User: The target is NADH-quinone oxidoreductase subunit C from unclassified Bacillota: MSEERNTEHMEEQGAPKAAAPSPAQQQLVDDLRAALPGLEPAVRSDGWVELNVPRERWLDVAQTLRDDPRLGFDYLSMVSAVDYMEKGFQVVYHLLALLANKKLVVKVDAPERDNPVVPSVVSIWPTANFHEREAWDLMGVRFEGHPNLKRILMREDWVGHPLRKDYVDERPPRERVTRETYYEDLRRSRER

The starting minibinder is: MNEDLKQYLKVNAEYFARAFGLDEEKFYEALVEAAEYLAKQFDNEWPKAKVVILLVERYYLNRQ

Here is the predicted structure of the unmutated complex.
């Protein structure tokens, strides 16, 4: 009985096996449409509601996501960037309204590969300070208005952004420490 | 632990303490202790602080 349903839904429909939105997911979609005219939220197959936001609207939209009483997304869990090569980058934000058990994914395109930039949202979610630095460090997306956009994972003297698909590591090979080198260093230390 | 990591943990401790009625200082100290415990296992400290916070998020996200 259950086997027939699973198999038939996967094979016969030709469409994704996504369940219909729950009442809570539909309510969030409706609230987003009401609060954010001109944007089109959608429910993903994994149960996250997703919203694509033009870069020029992002800071205003972020303010509304936090402050609108229907929304209340007061916590930024993660910022990541997706490398689309010649199509540029997409910045992905995972937002939570923890007390209301709500979650939202926002996607913002930075369509240039050279100097990709989006607005910083540190003024809205304090954890963005650190997550934006991680995305800058690894992928090279700049966050306009960030108060201190410096590397947080790689060393300060690191060249380039190591998770870019076209990254080439041109650092000199690291000198290996051998048993002989180790004991020579100890002897020199003692002589000093 | 470097100052960036302490500040990251502090920002999160302030948020969760306010949201869920925790003692902020005691919670911060617990986050620092957990992150330092994990740091002894690896070279990079930033991912460890992030993992601790993600676990806290998952715990509270599922309380409803």

Where does it sit?

Advisor: Its first and third helices cover a site with hydrophobic patches around target L98 and F130, and polar groups including target D74, Y75, S77 and E134. All structures and binding outcomes here are computed, with no experiment behind them. Each round makes swaps in the parent, the best binder so far.

User: What about N12T+Y15K? In the first helix, N12 hydrogen-bonds to target Y75, while Y15 hydrogen-bonds to target D74 and lies against Y75 and L98.

Advisor: The pair is predicted to bind far worse, and no reliable pose emerges. Losing the ring and hydrogen bonds may explain it, but the swaps cannot be separated.

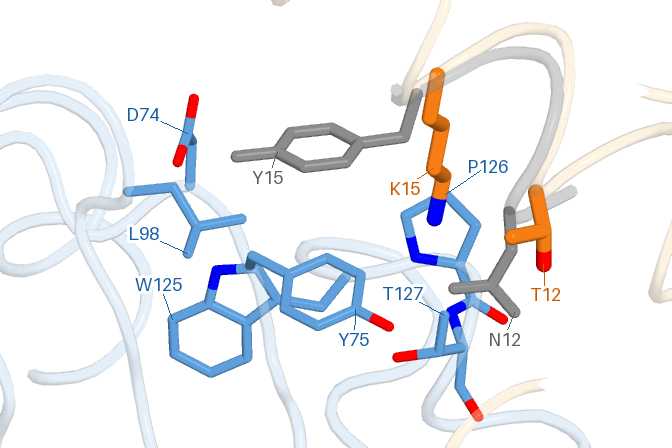
N12T+Y15K overlaid on the parent's pose near target D74, Y75 and L98, with old side chains gray, new ones orange and target residues blue. Dashes in these pictures mark polar contacts in a single prediction; the text follows the consensus of the predictions, so the two can differ.

User: And Y8L+F20N? These first-helix rings touch the target, Y8 at F130 and H131, F20 at L98 and L99.

Advisor: This is computed to be highly unfavorable. The binder has no dependable placement, perhaps because both hydrophobic patches lose aromatic cover.

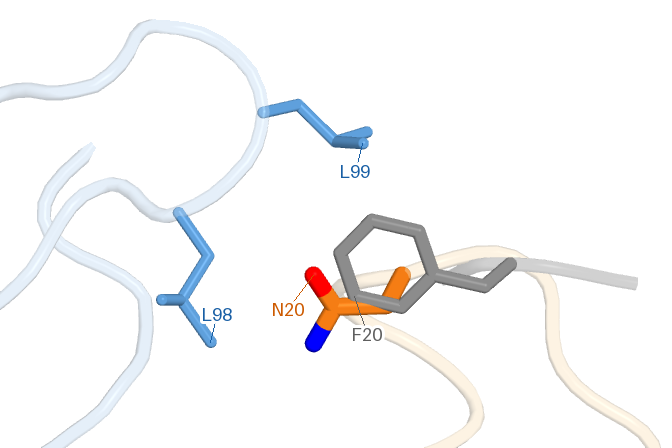
F20N overlaid on the parent's pose beside target L98 and L99.

User: What does K48M do? K48, in the third helix, has no lasting target contact.

Advisor: It is predicted to bind better and becomes the parent. Methionine makes no lasting contact either, and binder L61 loses target L96, so the contacts don't explain the gain.

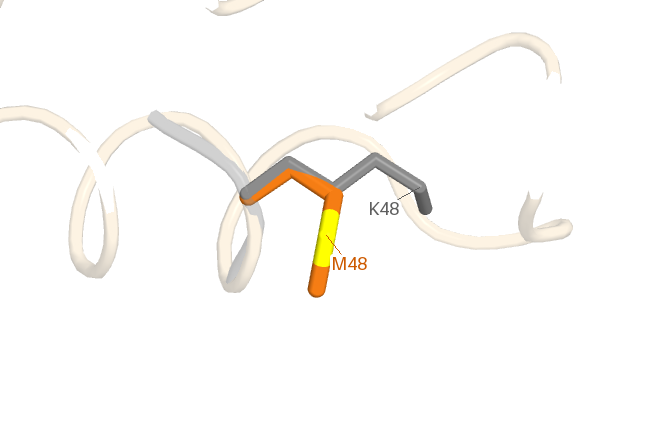
K48M, with no target residue close enough to show.

User: Next is Y8W+Q64Y. Y8 touches target F130 and H131; terminal Q64 meets target N101 and hydrogen-bonds to the L98 backbone.

Advisor: That makes a poorer predicted binder. W8 keeps target F130 and hydrogen-bonds to the T127 backbone, while Y64 only grazes N101. Binder D4 loses its salt bridge to target R133, and binder Y15 its hydrogen bond to D74. The bulkier residues may shift the fit.

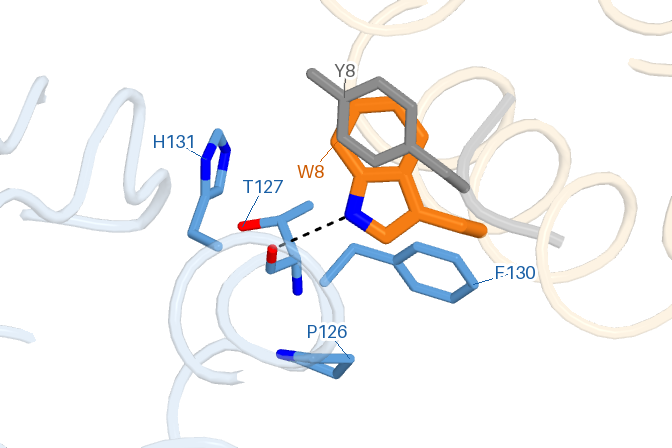
Y8W among target P126, T127, F130 and H131.

User: How about N44G+E57D? Loop residue N44 brushes target L153, and third-helix E57 hydrogen-bonds to target Y75 and S77.

Advisor: Together they are predicted to weaken binding greatly, leaving no trustworthy pose. Aspartate may be too short to reach those hydroxyls, and glycine may loosen the loop.

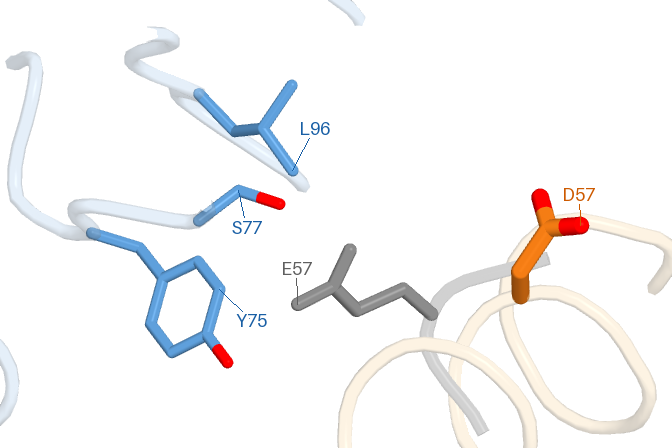
E57D overlaid on the parent's pose near target Y75, S77 and L96.

User: And Y8N alone, replacing the ring against target F130 and H131?

Advisor: It is predicted to be strongly deleterious. No convincing complex forms, which suggests a small polar amide cannot replace that aromatic packing.

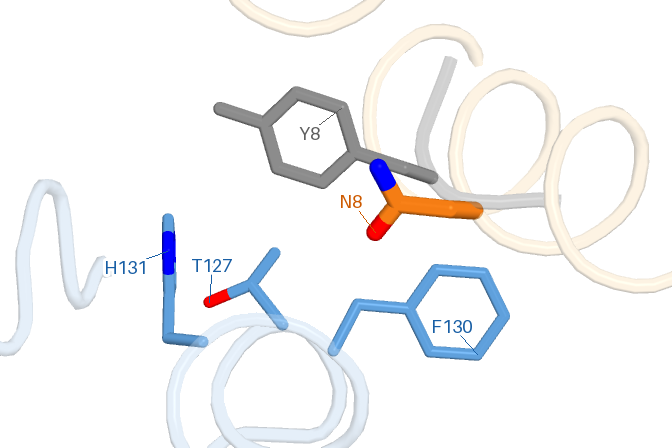
Y8N beside target T127, F130 and H131.

User: What about D4I+N12M? First-helix D4 forms a salt bridge with target R133, and N12 hydrogen-bonds to target Y75.

Advisor: This variant is predicted to bind much worse, and its placement is uncertain. Neither hydrophobic replacement can reproduce those polar links, a plausible cause.

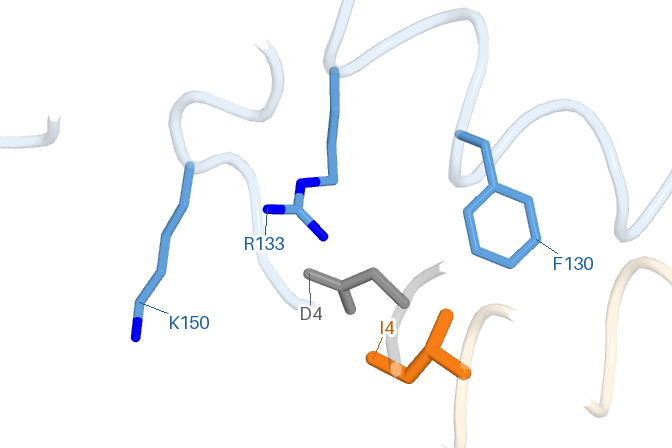
D4I near target F130, R133 and K150.

User: How does Y15R fare, replacing the tyrosine against target D74, Y75 and L98?

Advisor: It is computed to be unfavorable. Arginine forms a salt bridge with D74 and keeps L98 but loses Y75; binder F20 and L61 also lose target L99 and L98, respectively. Charge pairing apparently doesn't make up for the ring's packing.

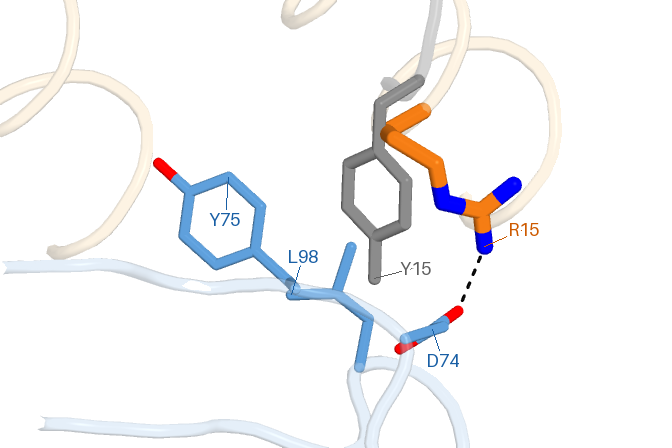
Y15R beside target D74, Y75 and L98.

User: And Q7W? Q7, in the first helix, rests against target F130.

Advisor: The result is a far poorer predicted binder, without a reliable pose. Tryptophan may simply be too large here, even beside an aromatic partner.

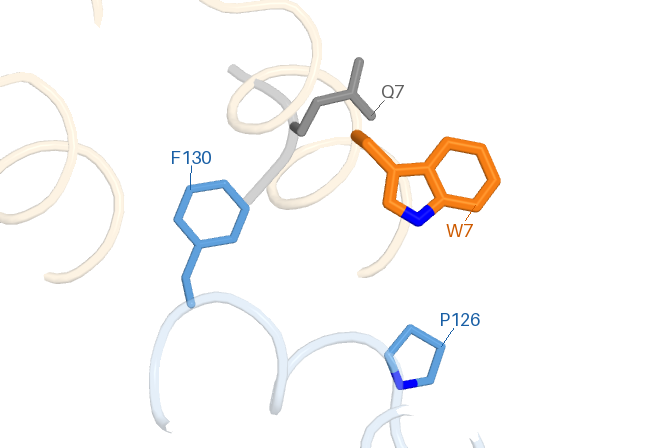
Q7W near target P126 and F130.

User: Next is L5T+A19K, both in the first helix. L5 has no lasting target contact, and A19 just grazes target L99.

Advisor: The pair is predicted to strengthen binding greatly and joins K48M in the parent. K19 forms a salt bridge with target D74 and lies against L99. Binder D4, V11 and E57 gain packing with target I152, F130 and L96, respectively. Lysine's hydrocarbon stem and charged tip seem suited to this spot, though T5, still without lasting contact, may contribute.

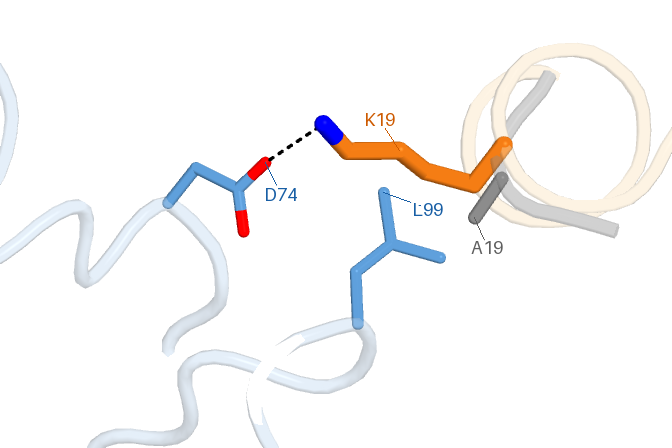
A19K beside target D74 and L99.

User: What about Y15M+L61K? Y15 meets target D74, Y75 and L98; third-helix L61 now touches target L96, L98, N101 and K103.

Advisor: This is computed to be very unfavorable. M15 keeps only Y75, K61 scarcely reaches L96, and binder W46 loses target L153. The lost hydrogen bond and packing probably matter, as may a positive charge near target K103.

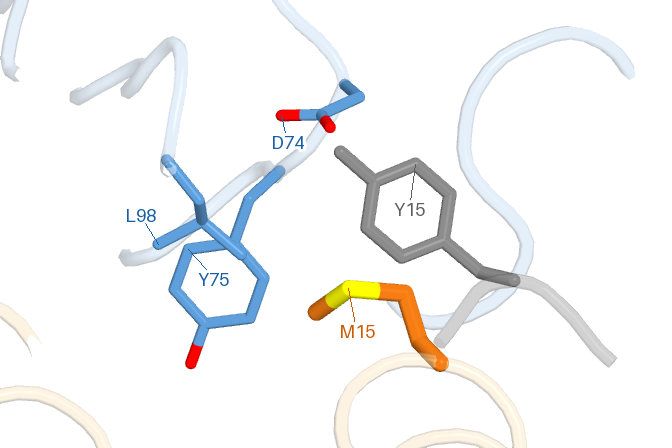
Y15M near target D74, Y75 and L98.

User: And Y15A+E57V? Y15 hydrogen-bonds to target D74, E57 to target Y75 and S77, and both press against Y75.

Advisor: They are predicted to be severely deleterious, with no credible pose. Two short nonpolar side chains probably leave this polar cluster without key partners.

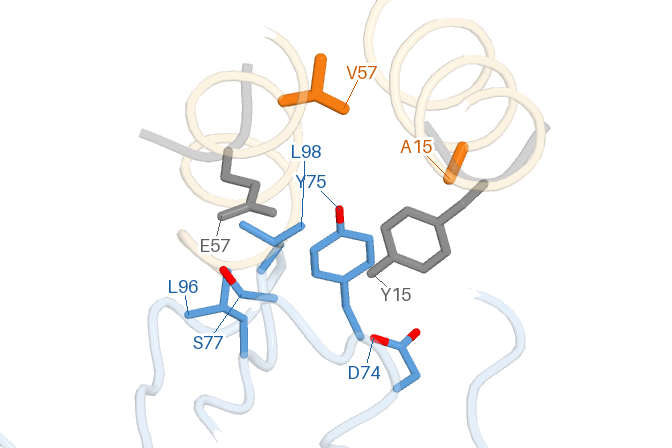
Y15A+E57V overlaid on the parent's pose near target D74, Y75, S77, L96 and L98.

User: What does E57L do alone? Besides those hydrogen bonds, E57 touches target L96.

Advisor: It is predicted to bind far worse. Leucine holds no steady contact, and binder V11 and L61 lose target F130 and N101, respectively. This position seems to need glutamate's reach and hydrogen-bond acceptors together.

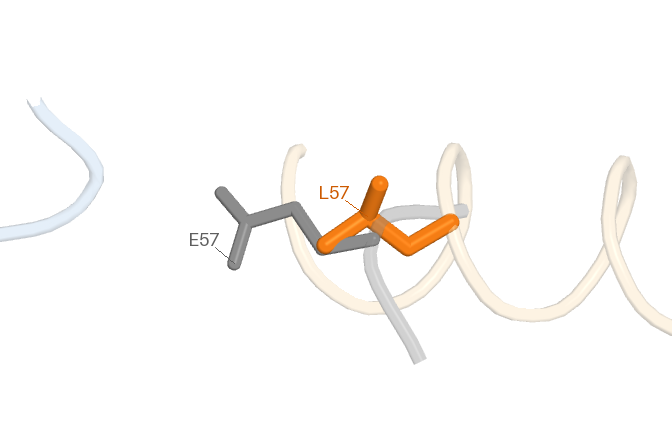
E57L with the parent overlaid on the new pose and no target residue close enough to show.

User: How about K10R? K10, in the first helix, has no persistent target contact.

Advisor: It is predicted to be neutral, so the parent stays. Arginine finds no steady partner either and keeps the charge, which probably explains the similarity.

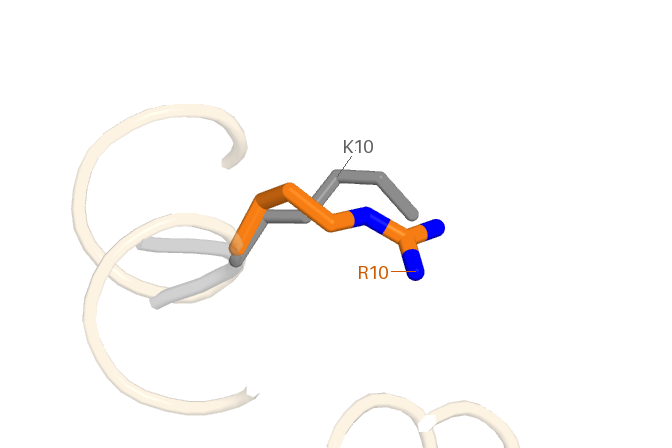
K10R, with no target residue near enough to draw.

User: And N44I, at the loop residue that brushes target L153?

Advisor: It is predicted to weaken binding sharply. Isoleucine makes no lasting contact, but so small a loss hardly explains the drop. The loop may need a backbone shape that a branched side chain resists.

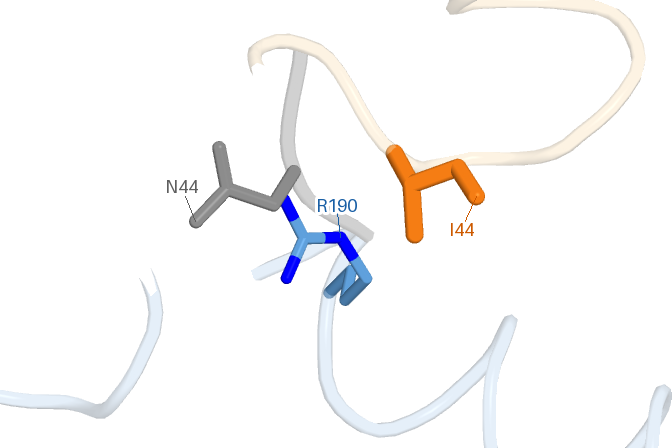
N44I near target R190, with the parent overlaid on the new pose.

User: What about D43G+R58E? Neither loop residue D43 nor third-helix R58 steadily touches the target.

Advisor: The pair is predicted to be beneficial and is carried forward. Neither new residue makes lasting contact, though binder V11 gains target T127. An indirect effect on loop shape or charge balance is possible, but the contacts don't settle it.

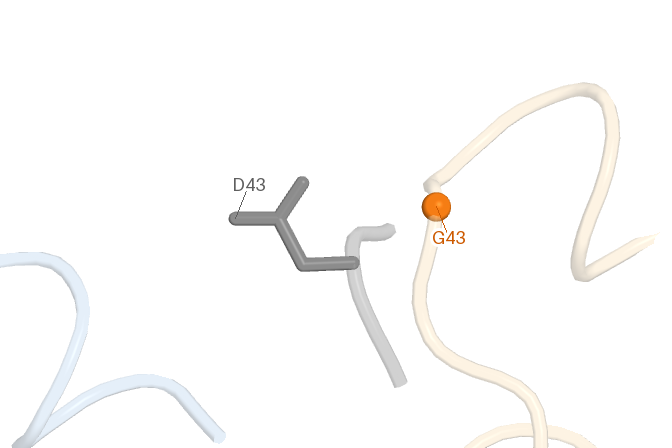
D43G, with no target residue close enough to show.

User: Which design comes out best overall?

Advisor: The one carrying L5T+A19K+D43G+K48M+R58E, which is predicted to bind far better than the start, with a confidently modelled interface: MNEDTKQYLKVNAEYFARKFGLDEEKFYEALVEAAEYLAKQFGNEWPMAKVVILLVEEYYLNRQ

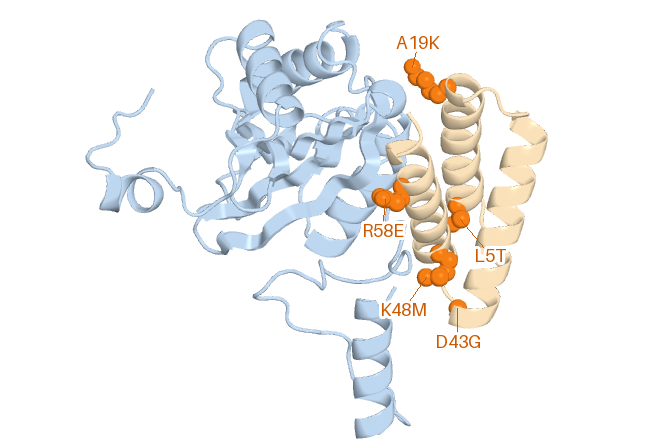
The final complex, with the target pale blue, the binder pale orange and side chains that differ from the start as orange spheres.

User: So what does this target want from a binder?

Advisor: The predictions favor tyrosine at binder position 8, against target F130 and H131, and at 15, against target D74, Y75 and L98. They favor glutamate at 57, reaching target Y75 and S77.

On evidence from paired swaps, they also favor binder K19 and D4 for salt bridges to target D74 and R133, binder N12 for its hydrogen bond to Y75, and hydrophobic binder F20 and L61 around target L98. Binder W46 and K50 engage target E134, and binder F16 covers Y75 and L98, though no round varies them.

The predictions argue against removing either tyrosine ring, making position 57 shorter or nonpolar, and placing tryptophan at 7 or isoleucine at 44. Positions without lasting contacts also count, as the preference for methionine over lysine at 48 shows.